Editing an antibody against DndE

The target is DndE, a DNA sulfur modification protein from Exiguobacterium, and the sequence here may cover just one domain of it. The site is a mostly helical surface that mixes acidic, polar and hydrophobic side chains.

Target sequence: MNYRLKLTEQTHLYFKEIANSTHITPNILARFAVGISLKNEKTPSSVKGQPISNFEINRATLTGEHDEMFKMMILQHAKRHIEEERYFPDYFNAHITRGAEELYQMFQFSRSTNQFLRELLALQEG

Starting antibody Fv: VH: QITLKESGPTLVKPTQTLTLTCTFSGFSLSTSLMSVSWIRQPPGKALEWLALIWYTGEKSNNPSLKSRLTVTKDTSKNQVVLTMTNMDPVDTATYYCARQKGTKGFDYWGQGTLVTVSS VL: DIQMTQSPSSLSTSVGDRVTITCRASQGILLLLAWYQQKPGKAPKLLIYEATNLASGVASRFSGSGSGTDFTFTISSLQPEDVATYFCQQGKNVPWTFGQGTKLEIK

The predicted pose of the binder on its target:
Amino acid sequence: MNYRLKLTEQTHLYFKEIANSTHITPNILARFAVGISLKNEKTPSSVKGQPISNFEINRATLTGEHDEMFKMMILQHAKRHIEEERYFPDYFNAHITRGAEELYQMFQFSRSTNQFLRELLALQEG
Amino acid sequence: QITLKESGPTLVKPTQTLTLTCTFSGFSLSTSLMSVSWIRQPPGKALEWLALIWYTGEKSNNPSLKSRLTVTKDTSKNQVVLTMTNMDPVDTATYYCARQKGTKGFDYWGQGTLVTVSS
Amino acid sequence: DIQMTQSPSSLSTSVGDRVTITCRASQGILLLLAWYQQKPGKAPKLLIYEATNLASGVASRFSGSGSGTDFTFTISSLQPEDVATYFCQQGKNVPWTFGQGTKLEIK
């Protein structure tokens, strides 16, 4: 039973850059990334074949008190049965990876840390 | 098939305002992570990025050109327009529009249009 | 602004040779570097994005490596059609900036 997820190298670099500027931890950034990814109705691409970082997050830290909510949302988004072993970490990591790209671009184009934080708060209100 | 094409005047006098239009097809600027940039290349010199408009409508410009640049979009026509004020002979260049999705570089470019600034 | 410095500025080599071009950023740009090919009178063509990824339809003899500030572009076996100017571009901070280019010739 493996409840750990390793970020792709690219996602780890993005989260590190954002975390250094904002002090938002990678597990919280991952939650935002999943939220962004779920707005896209298409299934996110598998992370298979992408370089994987050494940065590992356990599932309890990643989802916190909302593990069942994340699972329901991701499985409902997939619109088909997903085996538990494929749901985590594979499907979860695909959503993190897709959302991290958009999250990082929001960071790149924000003129200030305060503007970026306001944009993140706007995402939570959806 | 993804295409971009620049249109506008090819000869401009000093102090005049240049307006260039990028007409594109095969993609939407409303697509997540999509942006269109204007990039110029003086004869025999390096490329210089000028400005972009992002899928959210946010804009960014090269600060070296200060407030000379305005970029706008018309989503109904699949167009992005560059306006550059107070043209000078040093602004003589080939002007390109190019698209970029996310952090994946400029994968599609227009053919470019040479703009000559002279009296 | 992030300055991109390429080396060498020009290169002359033989068909079948391995070609190496380097690009250095004035500050860290993560993996956010692209390589382009440009032939006279033509628009640039994207070859490599995010330092190492081959763009769609690009021959496998082209490759990229590096991260941070130091990046390398390689042609494993030079072909006659590879005569062009090659340049890098950083995509970490606006304004996006380009290297000055490396003119590649065969002889």
């Amino acid at each position: 039973m493996n409840y750990r997820l390793k970020l792709t190298e690219q996602t780890h670099l993005y989260f590190k850059e954002i975390a250094n500027s904002t002090h938002i931890t990678p597990n919280i950034l991952a939650r935002f990334a999943v939220g962004i990814s779920l707005k896209n109705e298409k299934t996110p691409s598998s992370v298979k074949g992408q370089p994987i970082s050494n940065f590992e997050i356990n599932r309890a830290t990643l989802t916190g008190e909302h593990d069942e909510m994340f699972k329901m949302m991701i499985l409902q988004h997939a619109k088909r049965h997903i085996e538990e072993e494929r749901y985590f970490p594979d499907y979860f990591n695909a959503h993190i990876t897709r959302g991290a790209e958009e999250l990082y671009q929001m960071f790149q184009f924000s003129r200030s840390t305060n503007q970026f934080l306001r944009e993140l708060l706007a995402l939570q209100e959806g | 098939q993804i295409t971009l094409k620049e249109s506008g005047p090819t000869l401009v006098k000093p102090t005049q305002t240049l307006t260039l239009t990028c007409t594109f097809s095969g993609f939407s600027l409303s697509t997540s992570l999509m942006s269109v940039s204007w990039i110029r290349q003086p004869p025999g010199k390096a490329l210089e990025w000028l400005a972009l408009i992002w899928y959210t409508g946010e804009k960014s410009n090269n600060p070296s050109l200060k407030s000379r640049l305005t970029v706008t979009k018309d989503t109904s026509k699949n167009q992005v327009v560059l306006t550059m004020t107070n043209m000078d002979p040093v602004d003589t260049a080939t002007y390109y529009c190019a698209r970029q999705k996310g952090t994946k570089g400029f994968d599609y470019w227009g053919q470019g249009t040479l703009v000559t600034v002279s009296s | 602004d992030i300055q991109m410095t390429q080396s060498p500025s020009s290169l002359s080599t033989s068909v079948g040779d391995r070609v190496t071009i380097t690009c250095r950023a004035s500050q860290g740009i993560l993996l956010l570097l692209a390589w382009y090919q440009q032939k006279p009178g033509k628009a640039p063509k994207l070859l490599i994005y995010e330092a190492t990824n081959l763009a769609s339809g690009v021959a496998s003899r082209f490759s990229g490596s590096g991260s941070g500030t130091d990046f390398t572009f390689t042609i494993s076996s030079l072909q006659p059609e590879d005569v062009a100017t090659y340049f890098c571009q950083q995509g970490k901070n606006v304004p996006w900036t380009f290297g000055q280019g490396t003119k590649l010739e065969i002889k």

All structures and binding outcomes here are computed predictions, with nothing measured. Antibody residues carry VH or VL, unprefixed residues belong to DndE, and numbering runs sequentially along each chain. Each variant is built on and compared with the template, the best design so far.

Is the VH L33G + VH T103S variant going to bind DndE worse?

Result: Yes, it is predicted to bind far worse. In the template, VH L33 rests against E101, E102 and Q105, while VH T103 hydrogen-bonds to Y14 and, through its backbone, to E101. The variant cannot be placed reliably on the target. Both edits remove bulk, and either could be responsible.

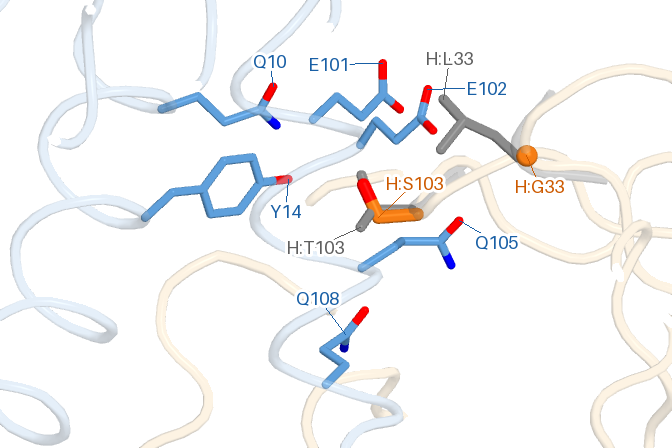
VH L33G + VH T103S overlaid on the template's pose near Y14, E101, E102 and Q105, with old side chains gray, new ones orange and target residues blue. Here and below, any dashes link polar atoms that lie close in one sampled model; the text follows the consensus of the predictions, so the two can differ.

Does VH L33I make this a weaker binder?

Result: No, it is predicted to be stronger, and it becomes the template. Isoleucine keeps the contact with E102 and trades E101 and Q105 for hydrophobic I36, M106 and L123. Its branching may suit that surface better, though contacts also shift elsewhere: VL E50 gains a hydrogen bond to Y14, while VH S32 and VH Y55 lose theirs to E102.

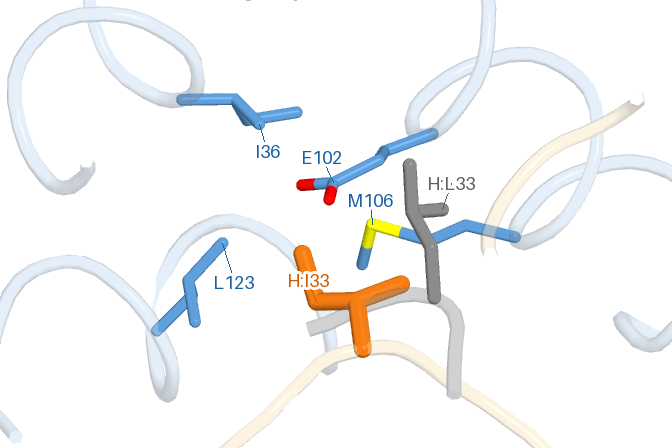
VH L33I with I36, E102, M106 and L123.

What does VH I33Y do to affinity?

Result: It lowers predicted affinity sharply. Isoleucine nestles against I36, E102, M106 and L123, but the tyrosine variant has no dependable binding orientation. A large ring with a polar tip may simply not fit here.

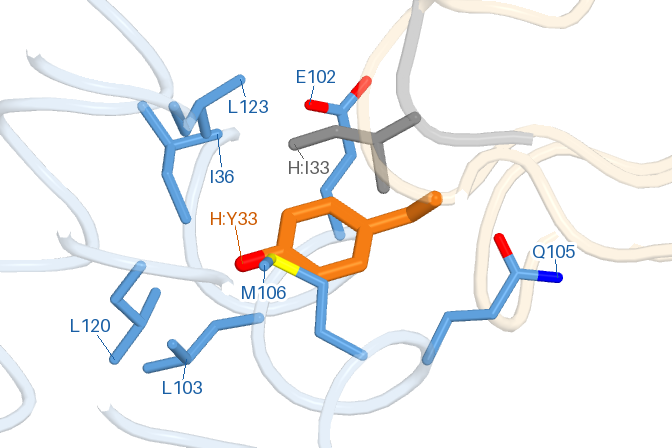
VH I33Y overlaid on the template's pose near I36, E102, M106 and L123.

Suppose VH L52M + VL W96Y were present. Would the antibody be a poorer binder?

Result: Yes, a far poorer one is predicted. Methionine keeps the leucine's contact with F109. Tyrosine only grazes Q108 and F109, whereas the tryptophan lies against F109. Looser packing around that ring is a possible cause, but the two edits cannot be separated.

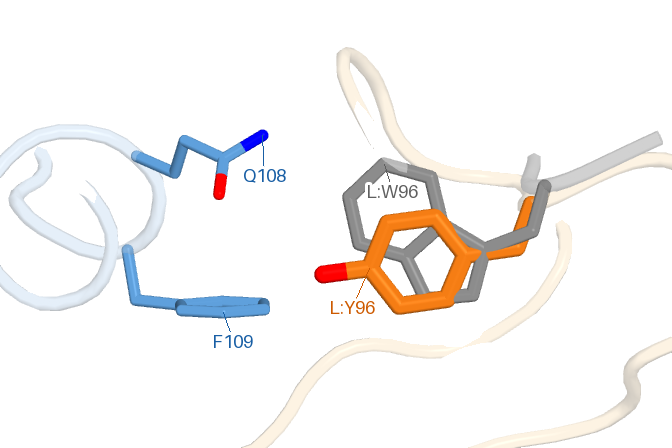
VL W96Y with Q108 and F109.

Is VH E58K + VH S60V going to bind worse?

Result: No, it is predicted to bind far better, and both edits join the template. VH E58 hydrogen-bonds to Q115 but puts a negative charge near E119. Lysine turns that repulsion into a salt bridge, leans on F109 and hydrogen-bonds to its backbone. VH S60 has no lasting contact, while valine reaches F109. Both the charge match and the added packing plausibly help.

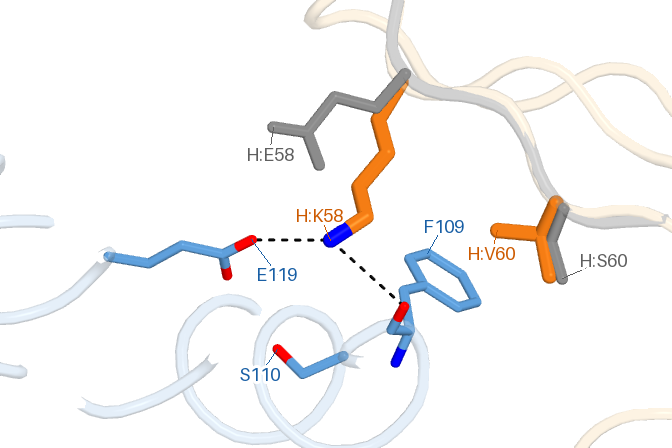
VH E58K + VH S60V with F109, S110 and E119.

Does VL T52S + VL W96F weaken binding?

Result: No, predicted binding is about equivalent, and the template stays. Neither residue at VL 52 holds a target contact. VL W96 sits against Q108 and F109, which phenylalanine only brushes. Since that loss is tolerated, the earlier drop with VH L52M + VL W96Y may owe more to the methionine or the tyrosine's hydroxyl, although the template has changed since.

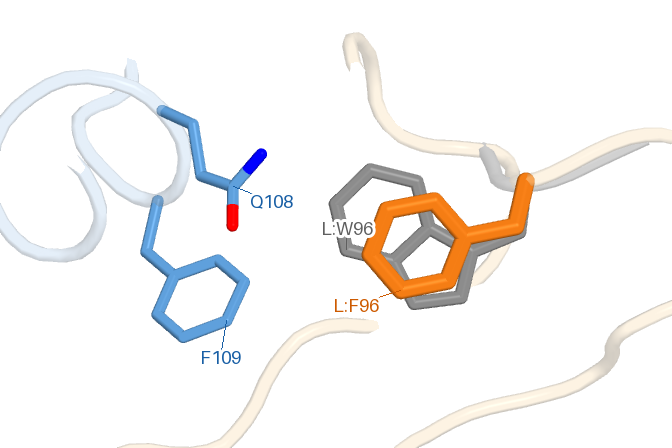
VL W96F with Q108 and F109.

What does VH S32R + VH Y55H do to affinity?

Result: It leaves predicted affinity about unchanged, and neither edit is kept. Arginine replaces the serine's hydrogen bond to E102 with a salt bridge and also reaches K39 and N40. Histidine gives up the tyrosine's hydrogen bond and most of its packing with E102. A gain and a loss may cancel, or both edits may be neutral.

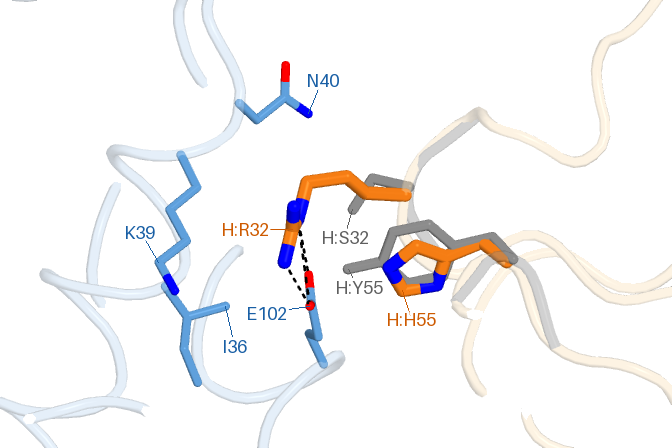
VH S32R + VH Y55H with K39, N40 and E102.

Suppose VH K58D were present. Would binding be poorer?

Result: Yes, modelled binding is far poorer. The lysine's salt bridge to E119 and its contacts with F109 disappear, and the short aspartate merely skims Q115. VH V60 is still present, so position 58 matters in its own right, probably through both charge and reach.

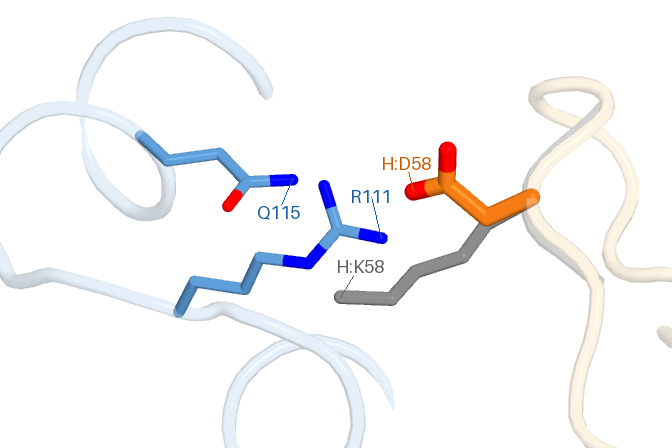
VH K58D with R111 and Q115.

Is the VL V94Y variant going to bind worse?

Result: Yes, it is expected to bind much worse. Valine touches F109, and tyrosine touches both Q108 and F109. However, VH S32 and VH W54 lose their hydrogen bonds to E102 and Q105, respectively. The larger ring may nudge VH out of position.

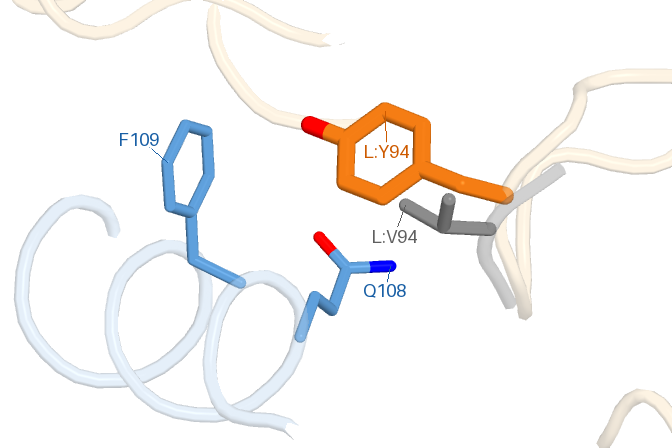
VL V94Y with Q108 and F109.

Does VL K92H make this a weaker binder?

Result: No, it is predicted to be roughly equivalent, so lysine stays. Histidine exchanges the salt bridge with E17 for hydrogen bonds to E17 and Y104, and the backbone hydrogen bond to Q108 survives. The new polar contacts apparently stand in for the charge pair.

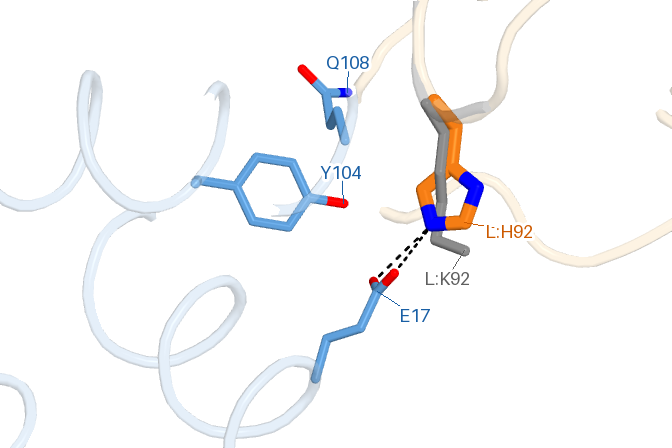
VL K92H with E17, Y104 and Q108.

What does VL V94A do to affinity?

Result: It greatly lowers computed affinity. Alanine loses the valine's contact with F109, and hydrogen bonds from VH S32 to E102 and VH T103 to E101 also go. With tyrosine seemingly too large and alanine too small, this position appears to select for size.

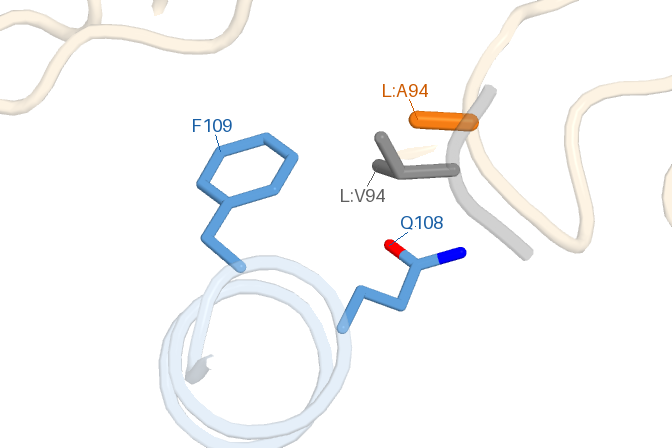
VL V94A with Q108 and F109.

Suppose VH W54S + VH G102Y were present. Would the antibody be a poorer binder?

Result: Yes, a much poorer one is predicted. VH W54 spans E102, Q105, M106 and F109 and hydrogen-bonds to Q105, while serine hardly reaches F109. Tyrosine at VH 102 meets E101 but loses the glycine's backbone hydrogen bond to Q105. This pair alone cannot show which edit is responsible.

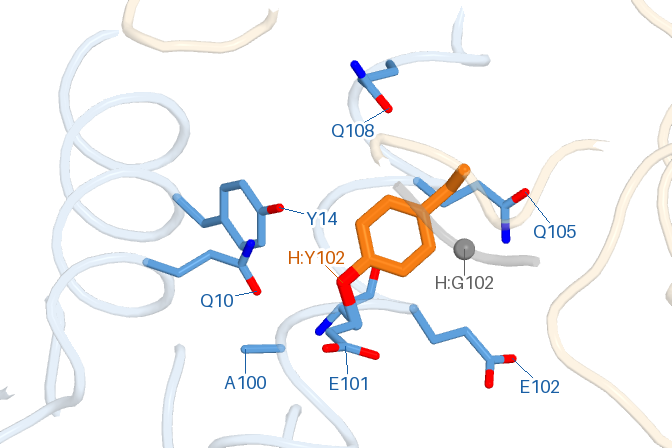
VH G102Y with E101, E102 and Q105.

Is VL L31F going to bind worse?

Result: No, it is predicted to bind about equally, and leucine stays. Leucine touches L13, and phenylalanine extends to Q10 and Y14 as well. Meanwhile VL L30 loses its packing with Y14, and VH T103 with E101, so the ring may just redistribute contact.

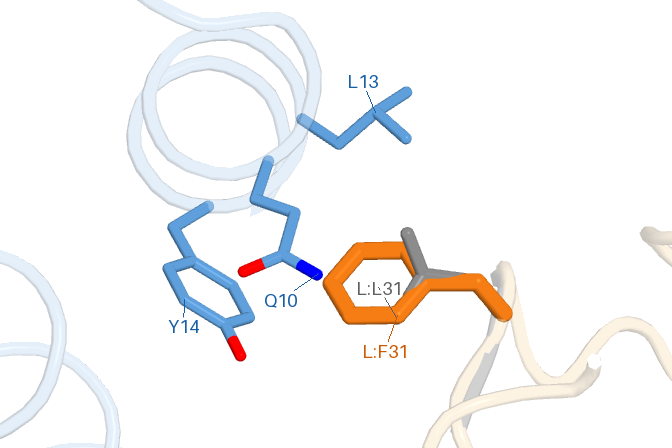
VL L31F with Q10, L13 and Y14.

Does VH W54S alone weaken binding?

Result: Yes, predicted binding is far weaker. The tryptophan's broad cover of E102, Q105, M106 and F109 again shrinks to a glancing touch on F109, and VH K58, VH G102 and VH T103 lose hydrogen bonds. The ring probably helps seat the neighbouring loops. Removing it is enough for a large drop, which leaves the effect of VH G102Y unknown.

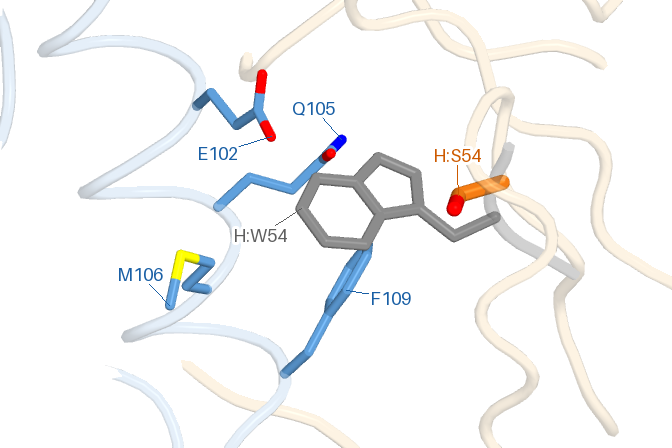
VH W54S with E102, Q105, M106 and F109.

What does VL L30K do to affinity?

Result: It lowers predicted affinity steeply. Leucine lies against Y14 and E17. Lysine keeps only E17, without forming a salt bridge, and VH T103 loses its hydrogen bond to Y14. A new salt bridge between VL D1 and R111 does not compensate. Hydrophobic character seems to matter more here than a charge near E17.

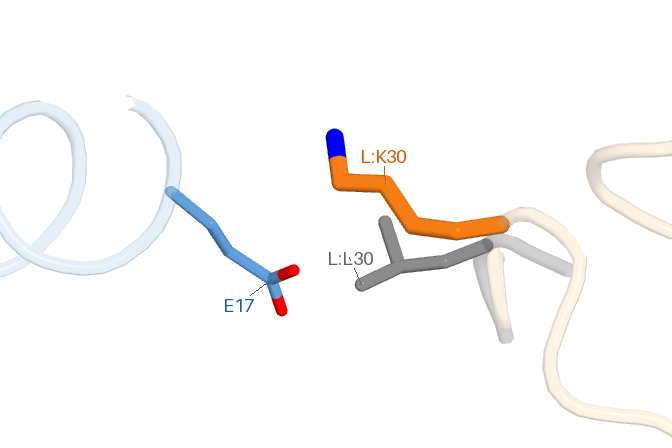
VL L30K with E17.

The best design overall carries VH L33I + VH E58K + VH S60V and is predicted to bind far better than the starting antibody.

Final sequence: VH: QITLKESGPTLVKPTQTLTLTCTFSGFSLSTSIMSVSWIRQPPGKALEWLALIWYTGKKVNNPSLKSRLTVTKDTSKNQVVLTMTNMDPVDTATYYCARQKGTKGFDYWGQGTLVTVSS VL: DIQMTQSPSSLSTSVGDRVTITCRASQGILLLLAWYQQKPGKAPKLLIYEATNLASGVASRFSGSGSGTDFTFTISSLQPEDVATYFCQQGKNVPWTFGQGTKLEIK

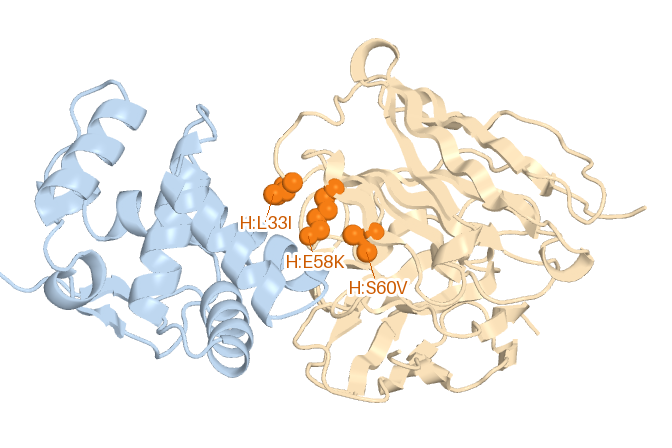
The final complex, with DndE pale blue, the antibody pale orange and the side chains of VH L33I + VH E58K + VH S60V as orange spheres.

The predictions favor a closely fitted hydrophobic collar around F109, with a broad tryptophan at VH 54 and a mid-sized valine at VL 94, joined by VH L52, VH V60 and tryptophan or phenylalanine at VL 96. Beside it, they favor a long, positive side chain at VH 58 to pair with E119. Isoleucine at VH 33, against E101 and E102 in the final complex, and leucine at VL 30, against Y14, extend the packing. There is more freedom at VL 31, which accepts phenylalanine, and VL 92, which accepts histidine.

The predictions argue against an acid at VH 58, a small residue at VH 54, tyrosine at VH 33, lysine at VL 30, and anything much larger or smaller than valine at VL 94.